# Fitting an antibody to a DUF1330 protein

A phenylalanine sits in a loop on the target, a DUF1330 domain-containing protein from Gammaproteobacteria, with acidic side chains and short helical stretches nearby. The binder facing this site is an antibody Fv. All structures and binding effects described here are computed, and none is measured.

Target sequence: MAAYAIVDVHIFDIADYLDYQQALGPLLREAGARYLARGGEFEVFAGHMQPERLIILEFPSHDRLRQFFQGDDYQALLPQQEACCRACVIGVSGLPEPTLP

Starting antibody: VH: DVQLQESGPSLVKPSQTLSLTCSVTGDSIYIRQWSWIRKFPGNRLEYMGFVSYDGEATYNPSLKSRISITRDTSKNQYYLDLNSVTTEDTATYYCANRSLRYWGQGTLVTVSA VL: DIVLTQSPATLSVTPGNSVSLSCRASQSIAKNLHWYQQKSHESPRLLIKYGTNLFSGIPSRFSGSGSGTDFTLSINSVETEDFGMYFCQQAYSLPYTFGGGTKLEIK

A model of the two together, with the target as the first chain:
Amino acid sequence: MAAYAIVDVHIFDIADYLDYQQALGPLLREAGARYLARGGEFEVFAGHMQPERLIILEFPSHDRLRQFFQGDDYQALLPQQEACCRACVIGVSGLPEPTLP
Amino acid sequence: DVQLQESGPSLVKPSQTLSLTCSVTGDSIYIRQWSWIRKFPGNRLEYMGFVSYDGEATYNPSLKSRISITRDTSKNQYYLDLNSVTTEDTATYYCANRSLRYWGQGTLVTVSA
Amino acid sequence: DIVLTQSPATLSVTPGNSVSLSCRASQSIAKNLHWYQQKSHESPRLLIKYGTNLFSGIPSRFSGSGSGTDFTLSINSVETEDFGMYFCQQAYSLPYTFGGGTKLEIK
């Protein structure tokens, strides 16, 4: 059952953010994550949300998502992330999918 | 690209406030984090603190009672104020972004009677 | 504060030879270590980010290695423009701190 990380990020320094993305990419791949949305256009249809840059990542399971964000490799990148951007990250479990014929 | 230039007095008397300005060109200061660093005689470098995109500052605890870092987004400048200086504050002062990728040229400030 | 200890304090080398500069952290900082070069009357110049990442525009004779507490800056075939001071800096926790520096000099 897939799980999703929903990320809202504000970039302070684009050059440092690109360096951060290069460090983050291999870790995401090793965790089995893939991008579903990566900074595309967005619209707010209701409510008071004011996102800046939205990212949606799919993980194989909520346990894998949790292990990634609580893991040592991701935690070791937080000093680098904090120097280039502000990020809000939430994880949400997906629905069970039926087995397809 | 991003350029930083320090300005201010080169001589300050003990007990006075050392005040420096960093002028930033090629970028808007409200979208980055901006820091001050100093280099003492003998090549010891000290990270003094930074001001964040929202105007809040974080200081080296060794300086927290004497230091103020502020900004003026309309002038694209940020500032260092260091109170109650002594001869031990004699150093070359640098402005830089938080990640220390961009540096100013540095300005020597001597604290002497 | 995290203490960075650089060694040696001075390193004399003949141009064309290779050298290694050491930086040791008082606790693990993972890969959150940067290397700078500073020549007389100049501001610091970023060489290596995050232990191993060569900064844009820096010659490939510079390289970094290490993680955790022990870090090394290597210069293959030192050139005359390489002489000066070298500093390591940790970006793991605030306040950021610097090593005491290594002076690279001719001979």
């Amino acid at each position: 059952m897939a799980a999703y990380a929903i990320v809202d990020v504000h970039i302070f320094d684009i050059a440092d953010y690109l360096d951060y993305q290069q460090a983050l990419g291999p870790l995401l791949r090793e965790a089995g994550a893939r991008y579903l949305a990566r900074g595309g256009e967005f619209e707010v249809f209701a409510g008071h949300m004011q996102p800046e840059r939205l990212i949606i990542l799919e993980f194989p399971s909520h346990d894998r998502l949790r292990q990634f964000f609580q893991g040592d490799d991701y935690q070791a990148l937080l000093p680098q992330q904090e120097a280039c951007c502000r990020a809000c990250v939430i994880g949400v479990s997906g629905l069970p999918e039926p087995t397809l014929p | 690209d991003v350029q930083l230039q320090e300005s201010g007095p080169s001589l300050v008397k003990p007990s006075q406030t050392l005040s420096l300005t960093c002028s930033v060109t090629g970028d808007s200061i409200y979208i980055r984090q901006w820091s001050w660093i100093r280099k003492f005689p003998g090549n010891r470098l000290e990270y003094m603190g930074f001001v964040s995109y929202d105007g809040e500052a974080t200081y080296n605890p060794s300086l927290k009672s004497r230091i103020s870092i502020t900004r003026d987004t309309s002038k694209n400048q940020y500032y260092l104020d260091l109170n109650s200086v002594t001869t031990e504050d004699t150093a070359t002062y640098y402005c830089a972004n938080r990640s220390l990728r961009y540096w100013g040229q540095g300005t020597l400030v001597t604290v002497s009677a | 504060d995290i203490v960075l200890t650089q060694s040696p304090a001075t390193l004399s080398v003949t141009p064309g030879n290779s050298v290694s500069l050491s930086c040791r952290a008082s606790q693990s900082i993972a890969k959150n270590l940067h290397w700078y070069q500073q020549k007389s009357h100049e501001s610091p110049r970023l060489l290596i980010k995050y232990g191993t990442n060569l900064f844009s525009g820096i010659p490939s004779r510079f390289s970094g290695s290490g993680s955790g507490t022990d870090f090394t800056l290597s210069i293959n075939s030192v050139e005359t423009e390489d002489f000066g001071m070298y500093f390591c800096q940790q970006a793991y926790s605030l306040p950021y701190t610097f090593g005491g520096g290594t002076k690279l000099e001719i001979k």

Numbering runs sequentially along each chain. H: marks the antibody's heavy chain and L: its light chain, and residues without a prefix belong to the target. Each mutant is built from and compared with the current lead, the best design so far, which at first is the starting antibody.

## Mutant 1

Problem: What does L:Tyr50His, in CDR-L2, do to predicted binding?

Solution: It becomes much weaker, and the swap is dropped. The tyrosine rests against Gln80 in a target helix, whereas the histidine mutant has no reliable docked structure. A smaller, more polar ring may cover the glutamine too poorly.

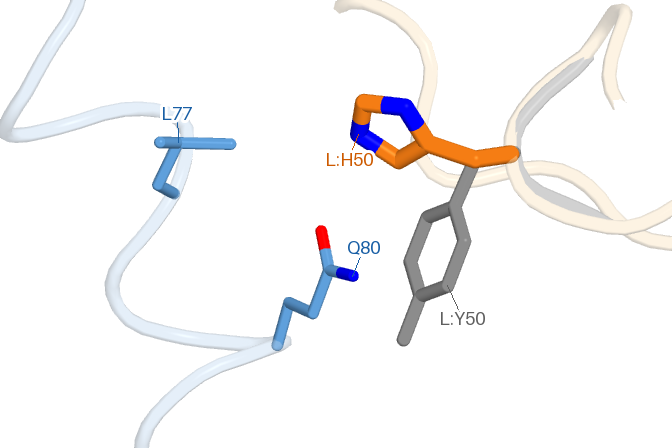
L:Tyr50His overlaid on the earlier design's pose near Leu77 and Gln80, with the old side chain gray, the new one orange and target residues blue. The close-ups each come from a single predicted structure, whose polar contacts are dashed; only those that persist from model to model count as bonds in the text.

## Mutant 2

Problem: How does the larger side chain of H:Ile31Tyr fare in CDR-H1?

Solution: Computed binding is about the same, so isoleucine stays. It only grazes Ile11 and Phe12, and tyrosine merely brushes Phe12. The added ring finds no substantial contact.

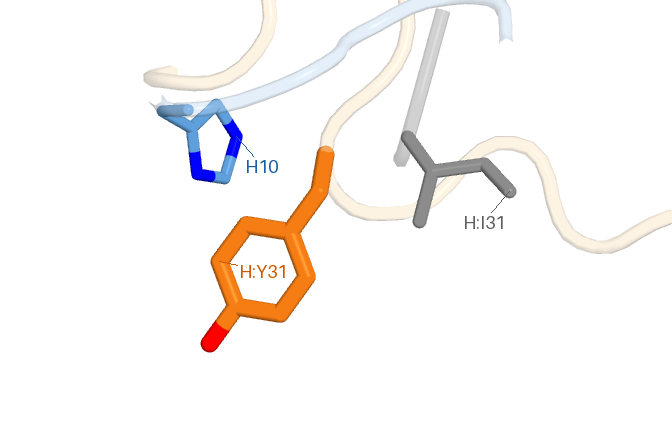
H:Ile31Tyr beside the target's His10.

## Mutant 3

Problem: What follows from L:Tyr50Asn?

Solution: The mutant is far less likely to bind, by the model, and is discarded. No dependable pose emerges. Asparagine can form hydrogen bonds, but it probably lacks the reach and broad face that tyrosine offers Gln80.

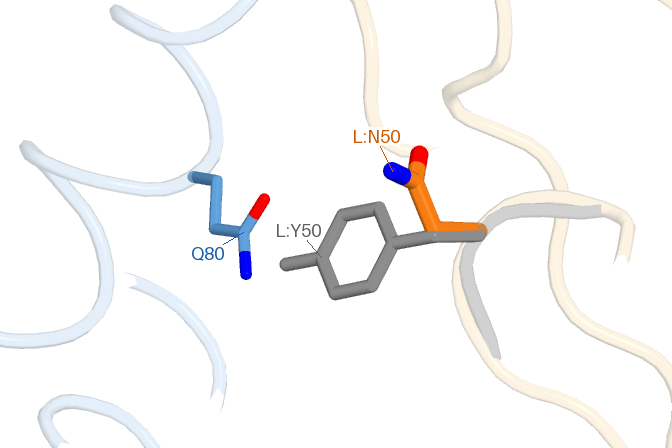
L:Tyr50Asn laid onto the earlier design's pose, with Gln80.

## Mutant 4

Problem: H:Gln33Glu puts a negative charge in CDR-H1. Which way does the prediction move?

Solution: Computed binding goes up, and this mutant becomes the current lead. Glutamine lies against Phe12 and hydrogen-bonds to the backbone of Glu82. Glutamate, nearly the same shape, keeps the Phe12 contact and trades that bond for a salt bridge with Arg86, on a target strand. H:Tyr53 loses its own hydrogen bond to Arg86, but the charge pairing plausibly outweighs the losses.

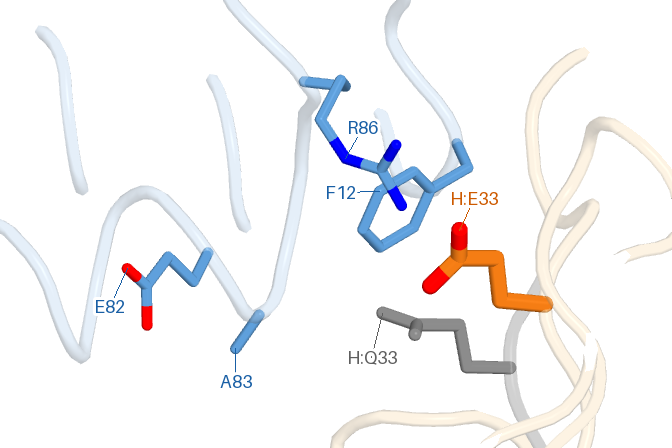
H:Gln33Glu among Phe12, Glu82, Ala83 and Arg86.

## Mutant 5

Problem: What is the effect of L:Tyr92Leu in CDR-L3?

Solution: Predicted binding is essentially unchanged, and the swap is not adopted here. Tyrosine packs against Pro79, while leucine hardly reaches it. That contact therefore seems to contribute little.

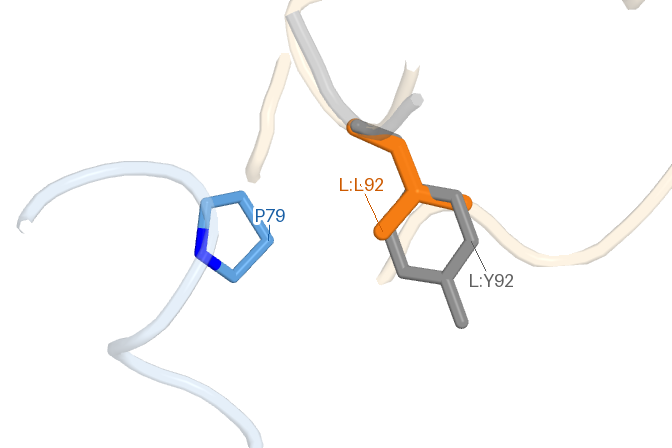
L:Tyr92Leu next to Pro79.

## Mutant 6

Problem: What happens when H:Arg32Gly, H:Asp54Arg and L:Tyr92Leu come together?

Solution: Predicted binding is stronger, and all three swaps enter the current lead. Before the change, H:Arg32 hydrogen-bonds to the Ile11 backbone, meets Phe12 through packing and a backbone hydrogen bond, and pairs with Glu52. Glycine retains only a light touch on Phe12. Position H:54 in CDR-H2 has no lasting target contact either way, and L:Leu92 again skims Pro79.

The gains appear elsewhere. H:Ile31 now makes a backbone hydrogen bond with His10 and packs against Phe12, and H:Tyr102 replaces H:Asn97 as a hydrogen-bond partner of Asp13. Glycine's flexibility may let CDR-H1 settle differently, but no single swap can be credited.

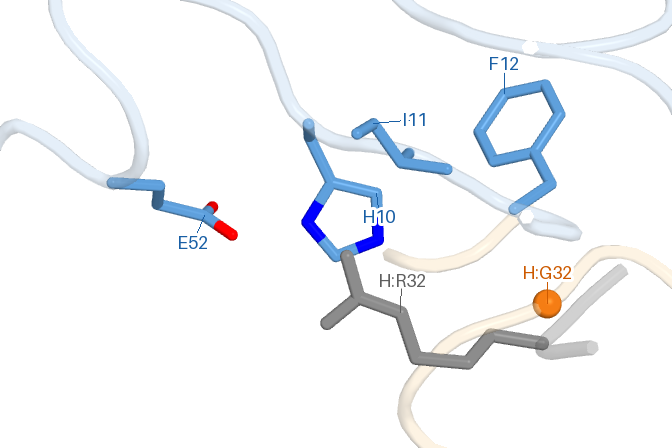
H:Arg32Gly with His10, Ile11, Phe12 and Glu52.

## Mutant 7

Problem: H:Tyr30Ser, H:Tyr53Val and H:Tyr102Asn replace a tyrosine in each heavy-chain CDR. What is the result?

Solution: Computed binding goes down sharply, and the set is rejected. H:Tyr30 gives up only a faint contact with His10. H:Tyr53, however, spans His10, Phe12 and Arg86, of which valine reaches just Phe12. Asparagine at H:102 loses both the hydrogen bond and the packing with Asp13.

H:Ile31 also loses its hold on His10 and Phe12, and H:Arg101 its salt bridge to Asp19. New links from H:Asn97 to Asp13 and from L:Lys49 to Asp16 do not compensate. Lost aromatic surface is a likely cause, though each swap's share is unknown.

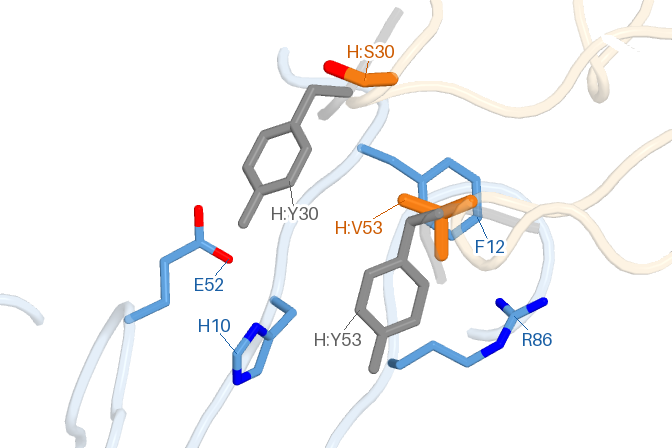
H:Tyr53Val and H:Tyr30Ser with His10, Phe12, Glu52 and Arg86.

## Mutant 8

Problem: How does the model respond to L:Phe55His in CDR-L2?

Solution: The mutant is more likely to bind, by the model, and takes over as the current lead. Neither ring makes a persistent contact with the target, so the contacts do not explain the gain.

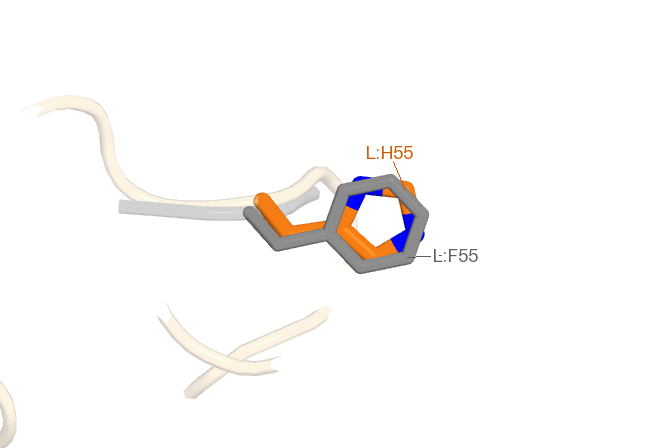
L:Phe55His, with no target residue near enough to draw.

## Mutant 9

Problem: H:Ser99Gln lengthens a polar side chain in CDR-H3. What does the model predict?

Solution: Predicted binding is much weaker, so serine remains. Its hydroxyl hydrogen-bonds to Asp16, whereas the glutamine mutant cannot be placed with confidence. The longer side chain may not fit where serine meets the helix.

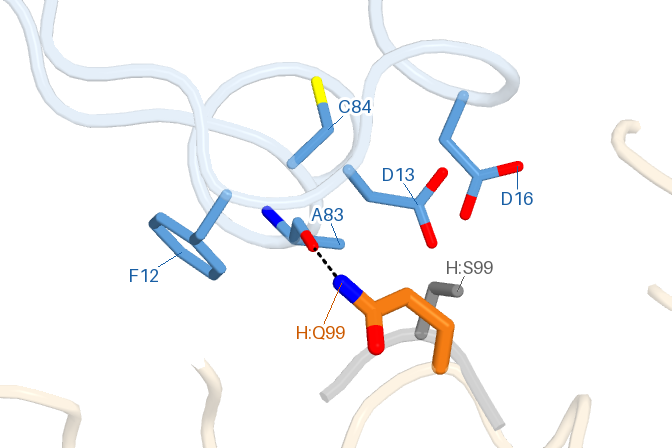
H:Ser99Gln amid Phe12, Asp13, Asp16, Ala83 and Cys84.

## Mutant 10

Problem: What comes of combining H:Glu33Tyr, H:Arg98Lys and L:Tyr50Met?

Solution: Computed binding goes down a long way, and none of the swaps is kept. In the current lead, H:Glu33 lies against Phe12, H:Arg98 hydrogen-bonds to the Glu82 backbone and covers Ala83, and L:Tyr50 rests on Gln80. The mutant yields no trustworthy pose. Tyrosine adds bulk, lysine lacks arginine's flat hydrogen-bonding group, and methionine has no ring, so any of them could be responsible.

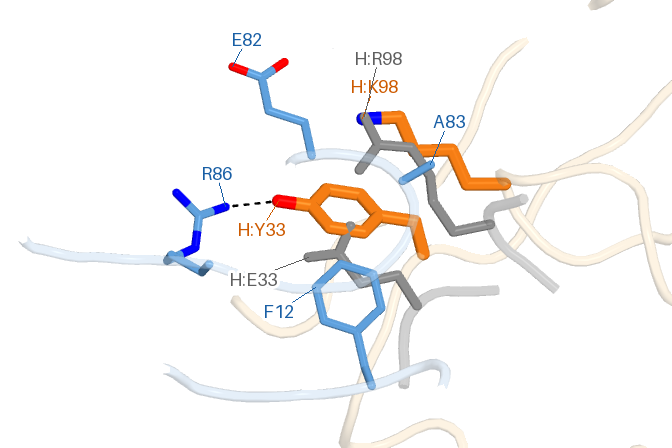
H:Arg98Lys and H:Glu33Tyr with Phe12, Glu82, Ala83 and Arg86.

## Mutant 11

Problem: How do H:Tyr53Gln, H:Arg54Tyr and H:Ser99Arg perform as a group?

Solution: This mutant is far less likely to bind, by the model, and is set aside without a credible pose. The swaps remove the ring covering His10, Phe12 and Arg86 and the hydroxyl bonded to Asp16, while H:Arg54 has no stable contact to lose. Arginine at H:99 would complement Asp16 in charge but, like glutamine, may be too long. The effects cannot be separated here.

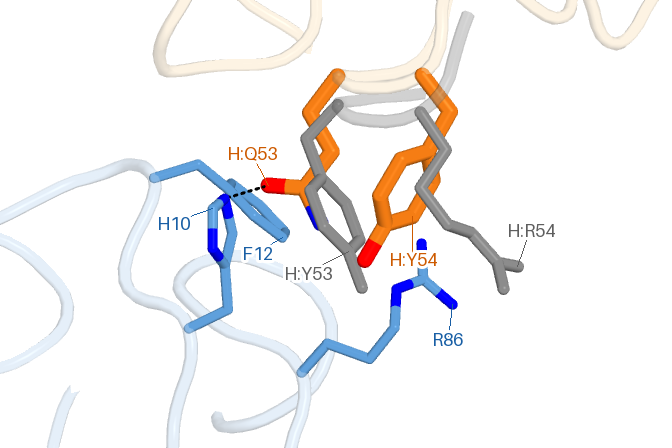
H:Tyr53Gln and H:Arg54Tyr near His10, Phe12 and Arg86.

## Mutant 12

Problem: What does an aromatic ring do in H:Glu33Phe?

Solution: Predicted binding becomes far weaker, and glutamate stays. Pairing a ring with Phe12 looks attractive, yet the model finds no convincing complex. Since glutamine and glutamate both fit against Phe12, the spot seems to suit a slender polar side chain, which also agrees with the result for the mutant carrying tyrosine here.

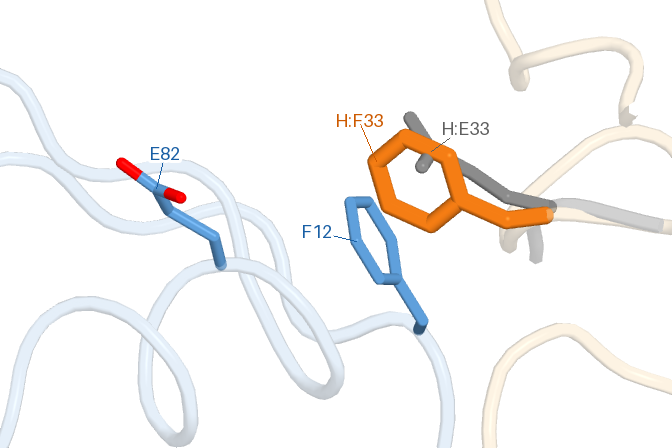
H:Glu33Phe superimposed on the earlier design's pose, with Phe12 and Glu82.

## Mutant 13

Problem: Where do H:Glu33Gln, H:Ser99Thr and H:Arg101Ser leave the prediction?

Solution: Computed binding goes down steeply, and the current lead stands. Glutamine still packs against Phe12, and threonine keeps the Asp16 hydrogen bond while adding packing with Asp16 and Ala83. The conspicuous loss is in CDR-H3 at H:101, where arginine lies over Ala15 and forms salt bridges with Asp16 and Asp19, but serine only grazes Asp16.

H:Ile31 and H:Tyr53 also let go of His10, and H:Arg98 loses its bond to Glu82. The missing charge is a reasonable suspect, although this mutant does not isolate it.

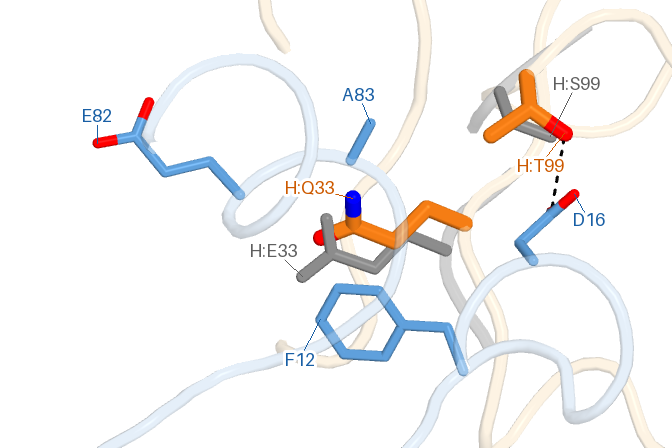
H:Glu33Gln and H:Ser99Thr with Phe12, Asp16, Glu82 and Ala83.

## Mutant 14

Problem: What is the effect of H:Arg101Ile alone?

Solution: Predicted binding is much weaker, and arginine is retained. Isoleucine scarcely contacts Asp16, forfeiting the salt bridges and the packing on Ala15. Together with the serine result, this suggests that the acidic helix face needs a long, positively charged partner.

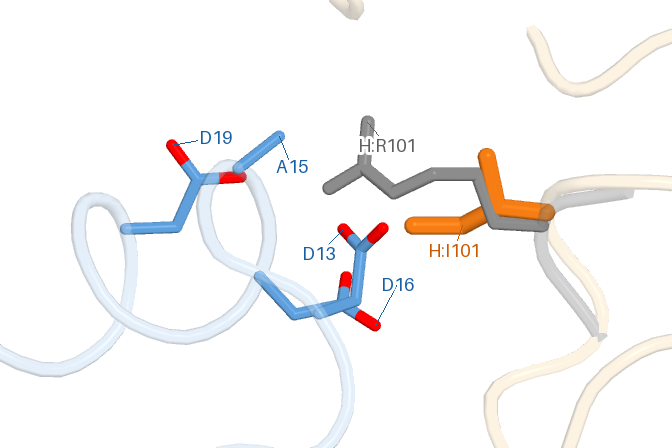
H:Arg101Ile facing Asp13, Ala15, Asp16 and Asp19.

## Mutant 15

Problem: L:Tyr50Phe removes just a hydroxyl. How does it compare?

Solution: Computed binding goes down, though less than with histidine or asparagine, and tyrosine stays. Phenylalanine still packs against Gln80, so the large ring appears to preserve the pose. The hydroxyl seems to help too, but no specific contact accounts for its benefit.

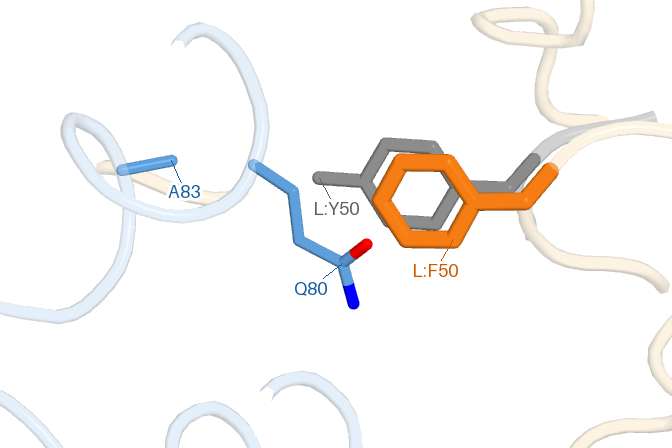
L:Tyr50Phe beside Gln80 and Ala83.

## Mutant 16

Problem: What does the isomeric swap H:Ile31Leu bring?

Solution: The mutant is about as likely to bind, by the model, and is not carried forward. Leucine loses the packing on Phe12 but keeps the backbone hydrogen bond with His10. As with tyrosine earlier, side-chain identity seems to matter little here.

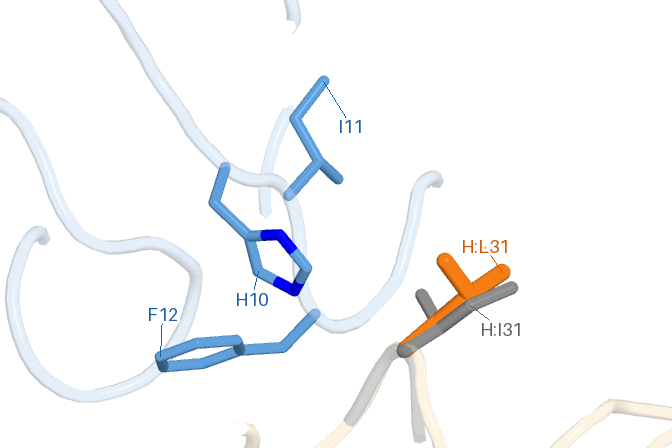
H:Ile31Leu with His10, Ile11 and Phe12.

## Mutant 17

Problem: How does H:Tyr53Gln fare by itself?

Solution: Predicted binding is far weaker, so the swap is rejected. Like valine, glutamine keeps contact with Phe12 but loses His10 and Arg86. Tyrosine's broad ring is probably what allows one residue to bridge the loop and the neighbouring strands.

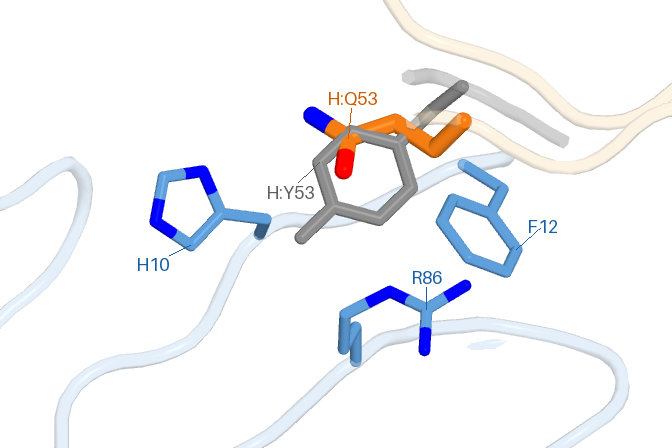
H:Tyr53Gln against His10, Phe12 and Arg86.

## Mutant 18

Problem: What happens with L:Asn32Lys in CDR-L1?

Solution: Computed binding goes down heavily, and asparagine remains. It sits against Pro79, while the lysine mutant has no well-defined pose. A long, charged side chain may be hard to accommodate against this uncharged stretch of helix.

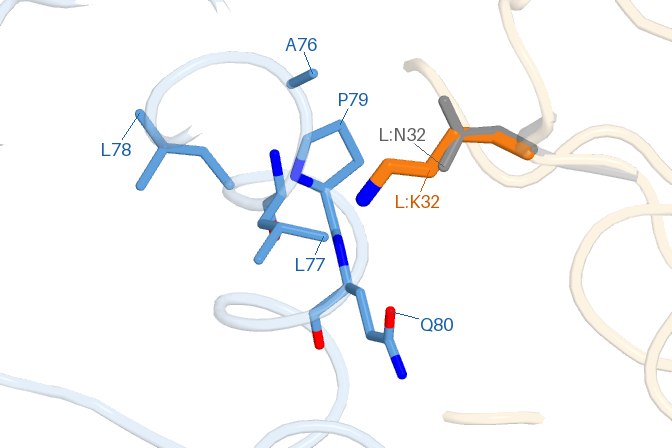
L:Asn32Lys placed on the earlier design's pose, alongside Ala76, Leu77, Leu78, Pro79 and Gln80.

## The resulting design

The best design overall is mutant 8, carrying H:Arg32Gly, H:Gln33Glu, H:Asp54Arg, L:Phe55His and L:Tyr92Leu. Its predicted binding is much stronger than the starting antibody's, and the modelled interface is moderately confident.

Final antibody: VH: DVQLQESGPSLVKPSQTLSLTCSVTGDSIYIGEWSWIRKFPGNRLEYMGFVSYRGEATYNPSLKSRISITRDTSKNQYYLDLNSVTTEDTATYYCANRSLRYWGQGTLVTVSA VL: DIVLTQSPATLSVTPGNSVSLSCRASQSIAKNLHWYQQKSHESPRLLIKYGTNLHSGIPSRFSGSGSGTDFTLSINSVETEDFGMYFCQQALSLPYTFGGGTKLEIK

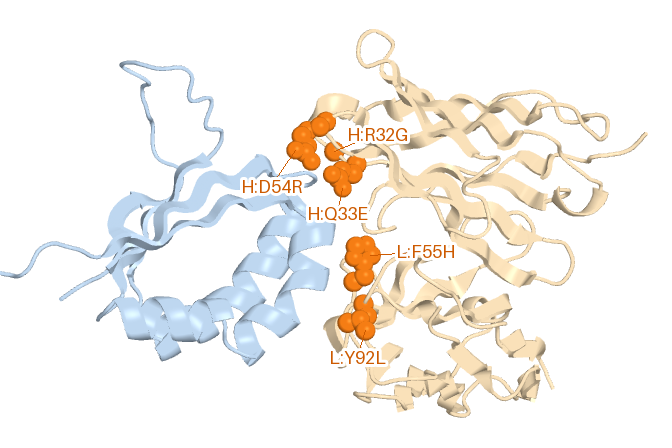
The whole final complex, with the target pale blue, the binder pale orange and side chains that differ from the start as orange spheres.

## What this target wants

Around Phe12, the predictions favor a broad tyrosine at H:53 that also reaches His10 and Arg86, and a slender polar residue at H:33. Glutamate does best there, although its salt bridge to Arg86 does not persist in the final model. H:31 contributes a backbone bond and tolerates some side-chain variation.

Along the acidic stretch, they favor arginine at H:101 for Asp16 and Asp19 and a small hydroxyl at H:99 for Asp16. H:Tyr102 on Asp13 and the framework residue L:Lys49 on Asp19 complete this patch, though neither is tested alone.

On the helix from Pro79 to Ala83, they favor tyrosine at L:50 and a compact asparagine at L:32. H:Arg98 holds the Glu82 backbone and Ala83, but is changed only in combination.

The modelled results argue against rings at H:33, long side chains at H:99, lysine at L:32, smaller replacements for the tyrosines at H:53 and L:50, and removing the charge at H:101.